Interviewer: The target is a MaoC domain protein dehydratase from Alphaproteobacteria.

Target sequence: MRYFDDFVVGERHDIPATYEMTKDEIVSFASKWDPQPFHVDEAAAAKSIYGTLTACGTHIQAVVLFLAARLPEETAVIGALGYDEVRFHKAAKLGDTLRLVIECIETKPSSSKPDRSVVKNRHILMNQSDETIFTQTTTLLIARKA

Starting minibinder: DDWEFENQEDFDEFARRQKQGYQQMMRMFQEFAEHARQNGGNPEPYRAIQQYQRRWYRNFQDFARRYYQ

Backbone model:
Amino acid sequence: MRYFDDFVVGERHDIPATYEMTKDEIVSFASKWDPQPFHVDEAAAAKSIYGTLTACGTHIQAVVLFLAARLPEETAVIGALGYDEVRFHKAAKLGDTLRLVIECIETKPSSSKPDRSVVKNRHILMNQSDETIFTQTTTLLIARKA
Amino acid sequence: DDWEFENQEDFDEFARRQKQGYQQMMRMFQEFAEHARQNGGNPEPYRAIQQYQRRWYRNFQDFARRYYQ
């Protein structure tokens, strides 16, 4: 279990899991949640600026949650306080293999509550060519070890 | 320092929101998994997210029990 005091600004975790963007995954997800032609129809996607099927934004965010859950050591998260600087940098395309890096960018100890403090982490989702697909900053309330 | 909770009412509201968010996330990822299963996708990533959410919510409940000490 990682507690607040185990976090070091600048630490980097390469998540030991990947996610494959297959046609079935892209179309299945988008057919319910964001059924734009370029997410569900290969012919329409071929005419798009991306030239192939792409995953919808909600699908990308779910992949980030899935990959973040594969962090080897459990963290004493009390709650997520917010998400900031959410950016879609490149499309996640049919055939992409996605991987996640989590970087600690800030720790803010509580001066008045010794059992908890705040950590900001950067999520960086990349494809097989190390191109950045999606980034966000998470703000987490983390327990301190008694 | 919105998370420092000045009184019991503030903490009760935070806890209510955490429970509501947990229940919504569990329901949503159950729907994602079932839709994937029925439509040629893979349900396992969404089930893994649900398992992670259960662990997180247990940790929150443990924290909440200690808040009143």

Designer: All structures and outcomes here are computed predictions, not measurements.

Interviewer: The first step is Q53W, in the binder's second helix, where Q53 has no consistent target contact. Is the variant predicted to bind less well than the starting design, our reference?

Designer: Yes, weaker binding is predicted, and the variant cannot be placed reliably on the target. Tryptophan may simply be too bulky here.

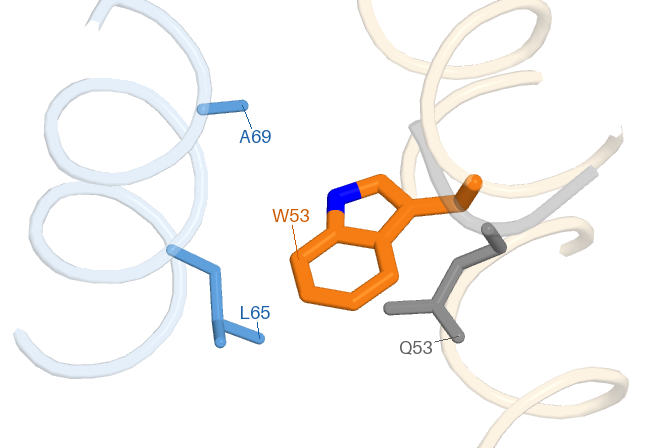
Q53W near target L65 and A69, with the old side chain gray, the new one orange and target residues blue. Dashes in these pictures mark polar contacts in a single prediction; the text goes by what most predictions agree on, which may be fewer bonds.

Interviewer: Binder F29, in the first helix, rests against target L65. Can F29Y be regarded as beneficial?

Designer: Yes, the predicted benefit is large, and it becomes the reference. Y29 keeps L65 and also reaches target A62. The hydroxyl lengthens the side chain, which probably fills the space better.

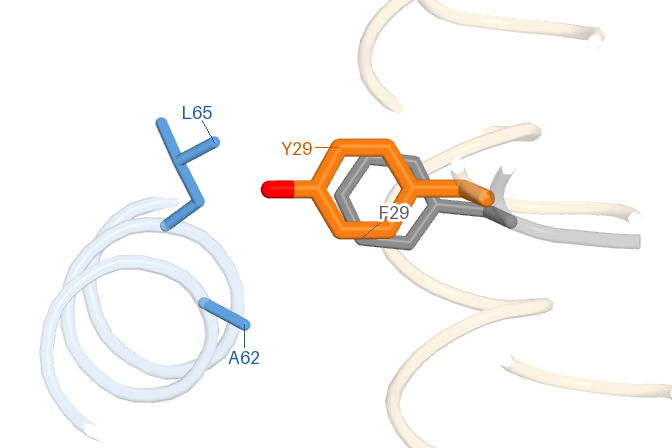
F29Y with target A62 and L65.

Interviewer: Binder F32 touches target F29, W33 and T58, and binder Y46 also meets target F29. Is F32Y/Y46F predicted to make a weaker binder?

Designer: Yes, a far weaker one in the prediction, with no dependable bound arrangement. One ring gains a hydroxyl and the other loses one, and this step cannot separate their effects.

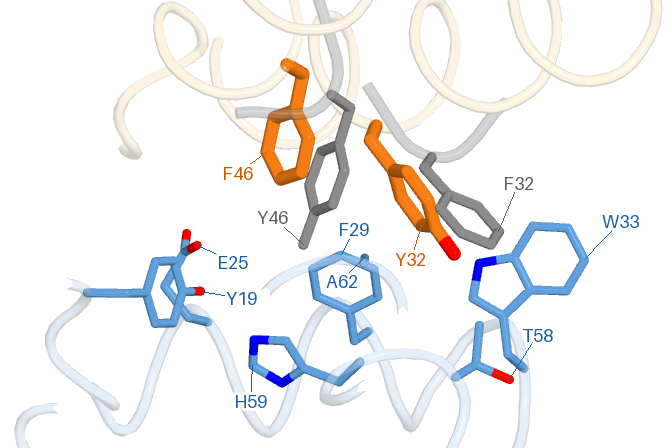
F32Y/Y46F with surrounding target residues, including F29, W33 and T58.

Interviewer: Binder N39, late in the first helix, only grazes target S28. Does N39S show enhanced predicted affinity?

Designer: Yes, enhanced, so it joins the reference. S39 hydrogen-bonds to S28, as does the backbone of binder G41. The shorter side chain may let this turn settle closer.

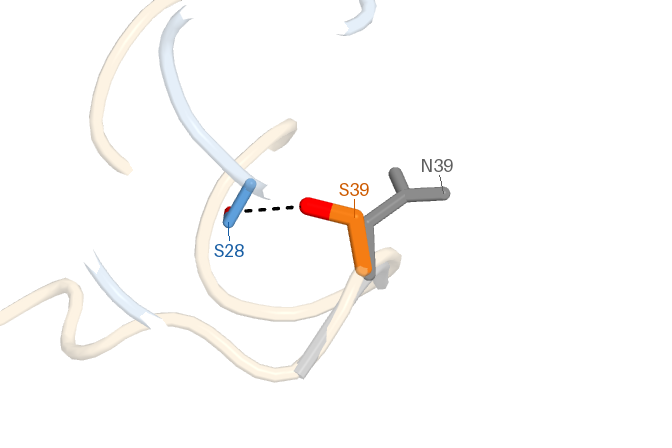
N39S with target S28.

Interviewer: Binder H35 hydrogen-bonds to target S31 and the S28 backbone, and lies against K32. Is H35D expected to bind less well?

Designer: Yes, much weaker binding is expected, and its placement is uncertain. Despite the nearby lysine, a short, negatively charged aspartate probably cannot reproduce the ring's reach and hydrogen bonding.

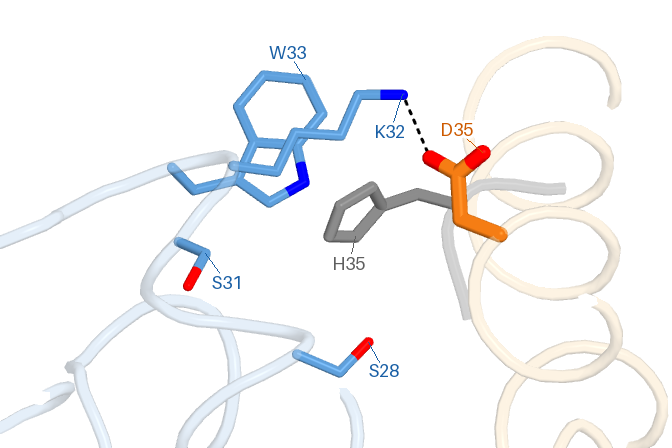
H35D with target S28, S31, K32 and W33.

Interviewer: Binder P45, early in the second helix, sits against target F66. Is P45E beneficial?

Designer: No, it is predicted to be highly detrimental, and no convincing complex emerges. Glutamate brings charge to an aromatic contact and gives up proline's rigidity; either could matter.

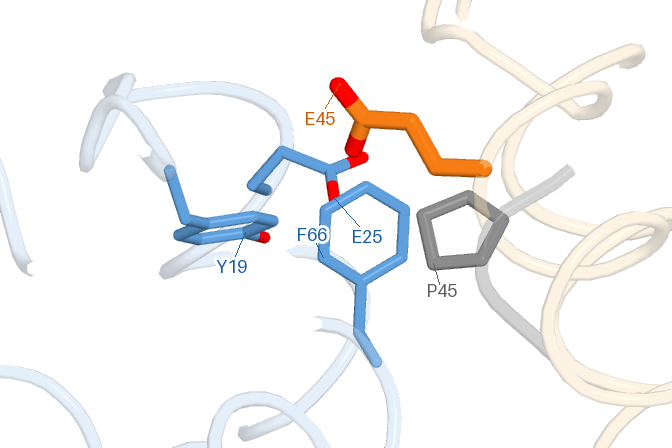
P45E with target Y19, E25 and F66.

Interviewer: Binder loop residue E4 hydrogen-bonds to target S110 and S112 and touches K113. At the other end, binder Y68 lies along target R116 and hydrogen-bonds to it. Does E4N/Y68F weaken predicted binding?

Designer: Yes, greatly, and the modelled binding geometry becomes unreliable. Losing glutamate's charge and reach, tyrosine's hydroxyl, or both could undermine the hold on this polar region.

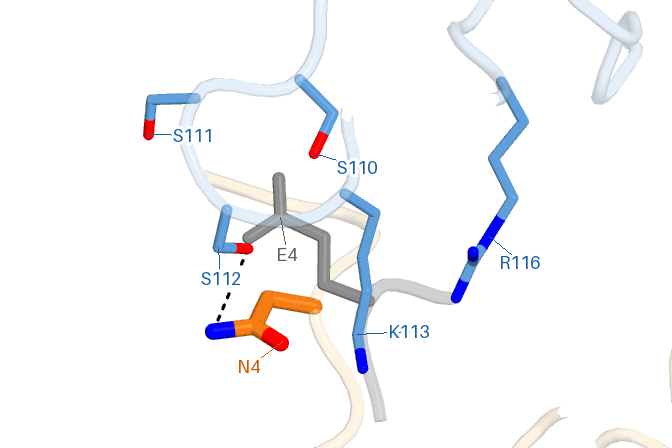
E4N with target S110, S111, S112, K113 and R116.

Interviewer: Next comes H35W/I49W. Binder H35 still meets target S28, S31 and K32, while binder I49 nestles against target L65 and F66. Is computed affinity enhanced?

Designer: No, predicted affinity is sharply diminished, without a trustworthy fit. Two large rings may crowd the interface, and histidine's hydrogen bonds may be lost, but neither mutation can be singled out.

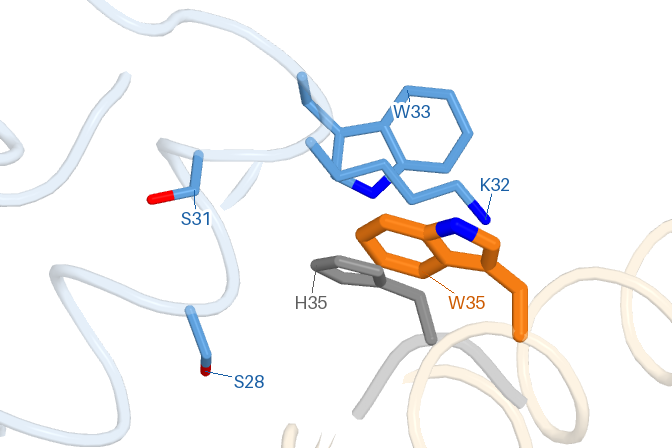
H35W with target S28, S31, K32 and W33.

Interviewer: In the second helix, binder A48 touches target F66, and binder F60 touches target I78. Is A48I/F60L predicted to bind less well?

Designer: No, better binding is predicted, and both mutations enter the reference. Each keeps its partner. Elsewhere in the binder, F5 gains target L141, Q18 hydrogen-bonds to the target A80 backbone, and E4 replaces W3 in making a backbone hydrogen bond to target R116. Growing one hydrophobic side chain while trimming another may reseat the binder, though the credit belongs to the pair.

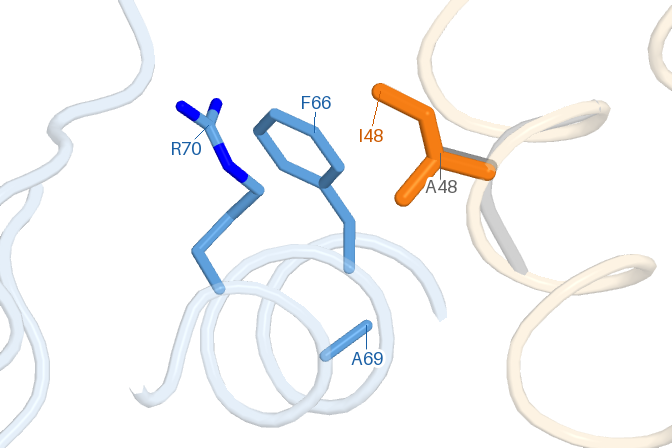
A48I with target F66, A69 and R70.

Interviewer: Binder W56 covers target V77 and L140. Can W56R be regarded as beneficial?

Designer: No, it is predicted to be inconsequential, so W56 stays. R56 keeps V77, perhaps through its hydrocarbon stem, but loses L140. Binder N59 loses its hydrogen bond to the V77 backbone, while binder R66 gains target A146.

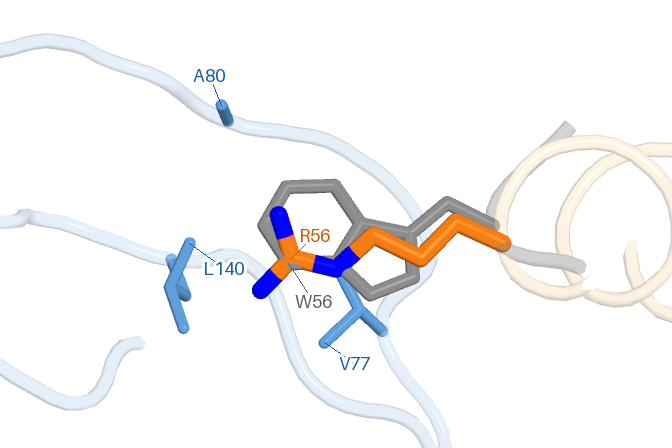
W56R with target V77, A80 and L140.

Interviewer: Binder Y46 leans on target F29. Is Y46R expected to make a weaker binder?

Designer: Yes, far weaker in the model, which finds no secure placement. A flexible, charged side chain is probably a poor substitute for tyrosine against this aromatic surface.

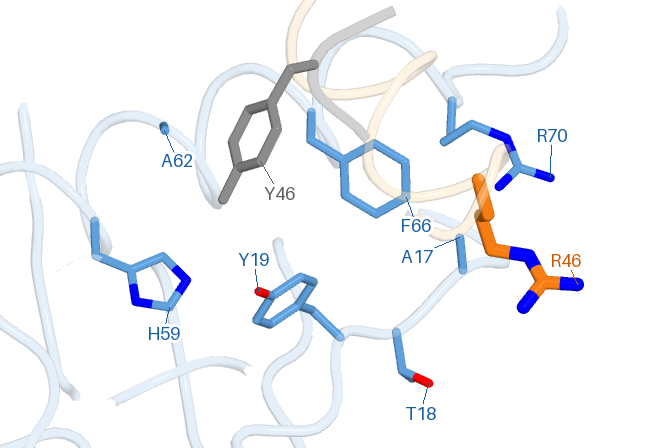
Y46R laid onto the earlier design's pose, with target residues including Y19, H59, A62 and F66.

Interviewer: Binder E31, in the first helix, touches target W33. Does E31K enhance modelled affinity?

Designer: No, predicted affinity is comparable, and the reference stands. K31 still touches W33, suggesting that the sign of the charge matters little.

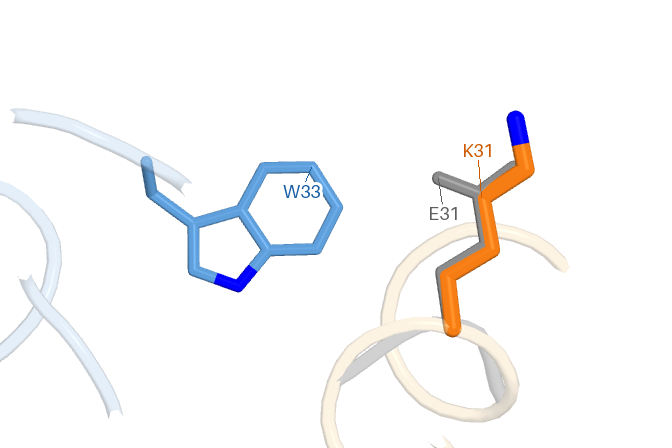
E31K with target W33.

Interviewer: Binder F5, in the opening loop, contacts target L141, and binder S39 hydrogen-bonds to target S28. Is weaker binding expected from F5M/S39A?

Designer: No, comparable binding is expected, and neither is kept. M5 meets target R116 instead, and A39 touches S28 without a hydrogen bond. Binder G41 loses its bond to S28 too, binder W3 and Y52 each lose a contact, and binder F63 gains target A143. Smallness may matter more than the hydroxyl at position 39, although the two mutations could offset each other.

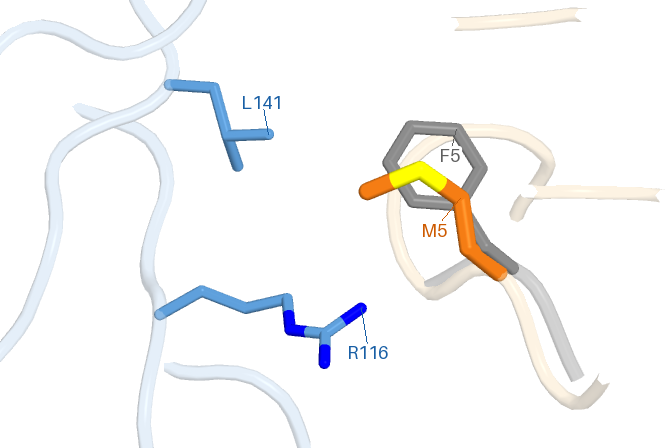
F5M with target R116 and L141.

Interviewer: Now F32Y comes alone, with binder F32 against target F29, W33 and T58. Is it beneficial?

Designer: No, its predicted effect is negligible, so F32 remains. Y32 keeps both aromatic partners but loses T58. That points to Y46F, or the combination, in the earlier paired loss, although the reference has changed since.

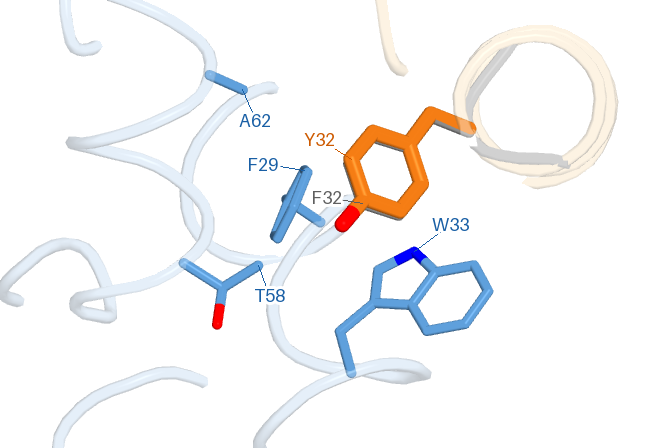
F32Y with target F29, W33, T58 and A62.

Interviewer: Back at binder E31, beside target W33, does E31V weaken predicted binding?

Designer: No, predicted binding is about unchanged, and E31 stays. V31 also touches W33. Binder N59 and R66 gain contacts, while binder Q18 and G41 lose hydrogen bonds and F32 loses target T58. With acidic, basic and hydrophobic residues all tolerated, this position seems undemanding.

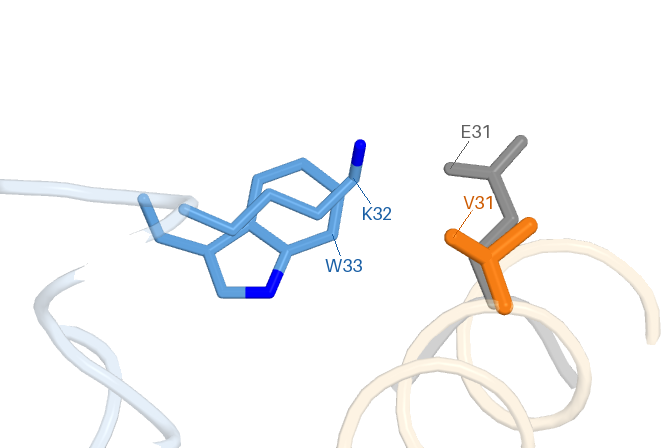
E31V with target K32 and W33.

Interviewer: Binder F63, late in the second helix, contacts target I78, D115 and R116. Does F63M show enhanced computed affinity?

Designer: No, predicted affinity is diminished, and F63 is retained. M63 keeps I78 and R116 but loses D115. The binder's opening loop also shifts: E4 loses target S110, and F5 trades L141 for R116 and a backbone hydrogen bond to K113. A broad, rigid ring probably supports this region better than flexible methionine.

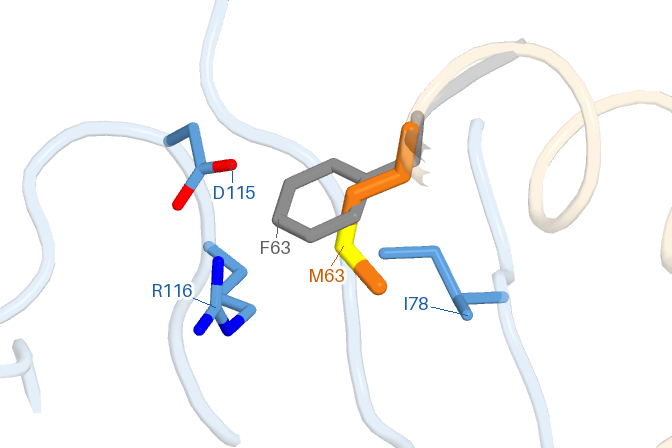
F63M with target I78, D115 and R116.

Interviewer: Which design comes out best overall?

Designer: The one carrying F29Y/N39S/A48I/F60L, predicted to bind far better than the start, with a confidently modelled interface.

Final sequence: DDWEFENQEDFDEFARRQKQGYQQMMRMYQEFAEHARQSGGNPEPYRIIQQYQRRWYRNLQDFARRYYQ

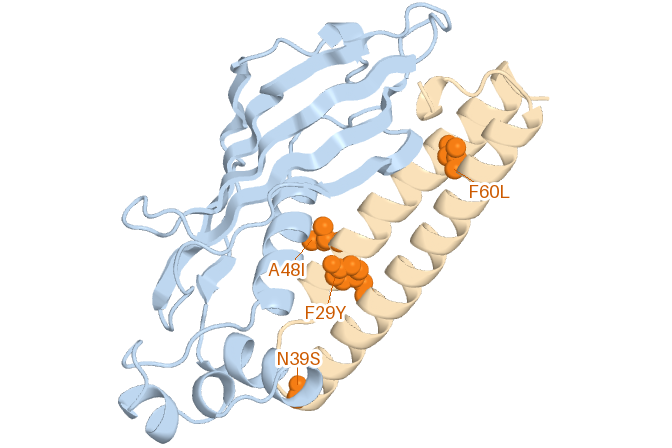
The final complex, with the target pale blue, the binder pale orange and side chains differing from the start as orange spheres.

Interviewer: What does this target want from a binder?

Designer: The predictions favor hydrophobic coverage of its helices. Binder Y29, the clearest single gain, meets target L65, while binder P45, I48 and I49 gather around target F66. Target F29 and W33 are covered by an aromatic ring at binder position 32, with binder Y46 also against F29. Beside target S28 and S31, the predictions favor histidine at 35 and a small residue at 39.

On the target's strands, binder L60 and F63 cover I78, with the ring preferred over methionine at 63. Binder W3 and F14 cover target L81 and L141, though neither is varied. Binder E4 and Y68 supply hydrogen bonds around target S110, S112 and R116, and are best kept, on evidence from a paired change only.

Binder position 31 is permissive, and 56 accepts arginine. The predictions argue against aspartate at 35, glutamate at 45, arginine at 46, and tryptophan at 53 or at 35 and 49 together.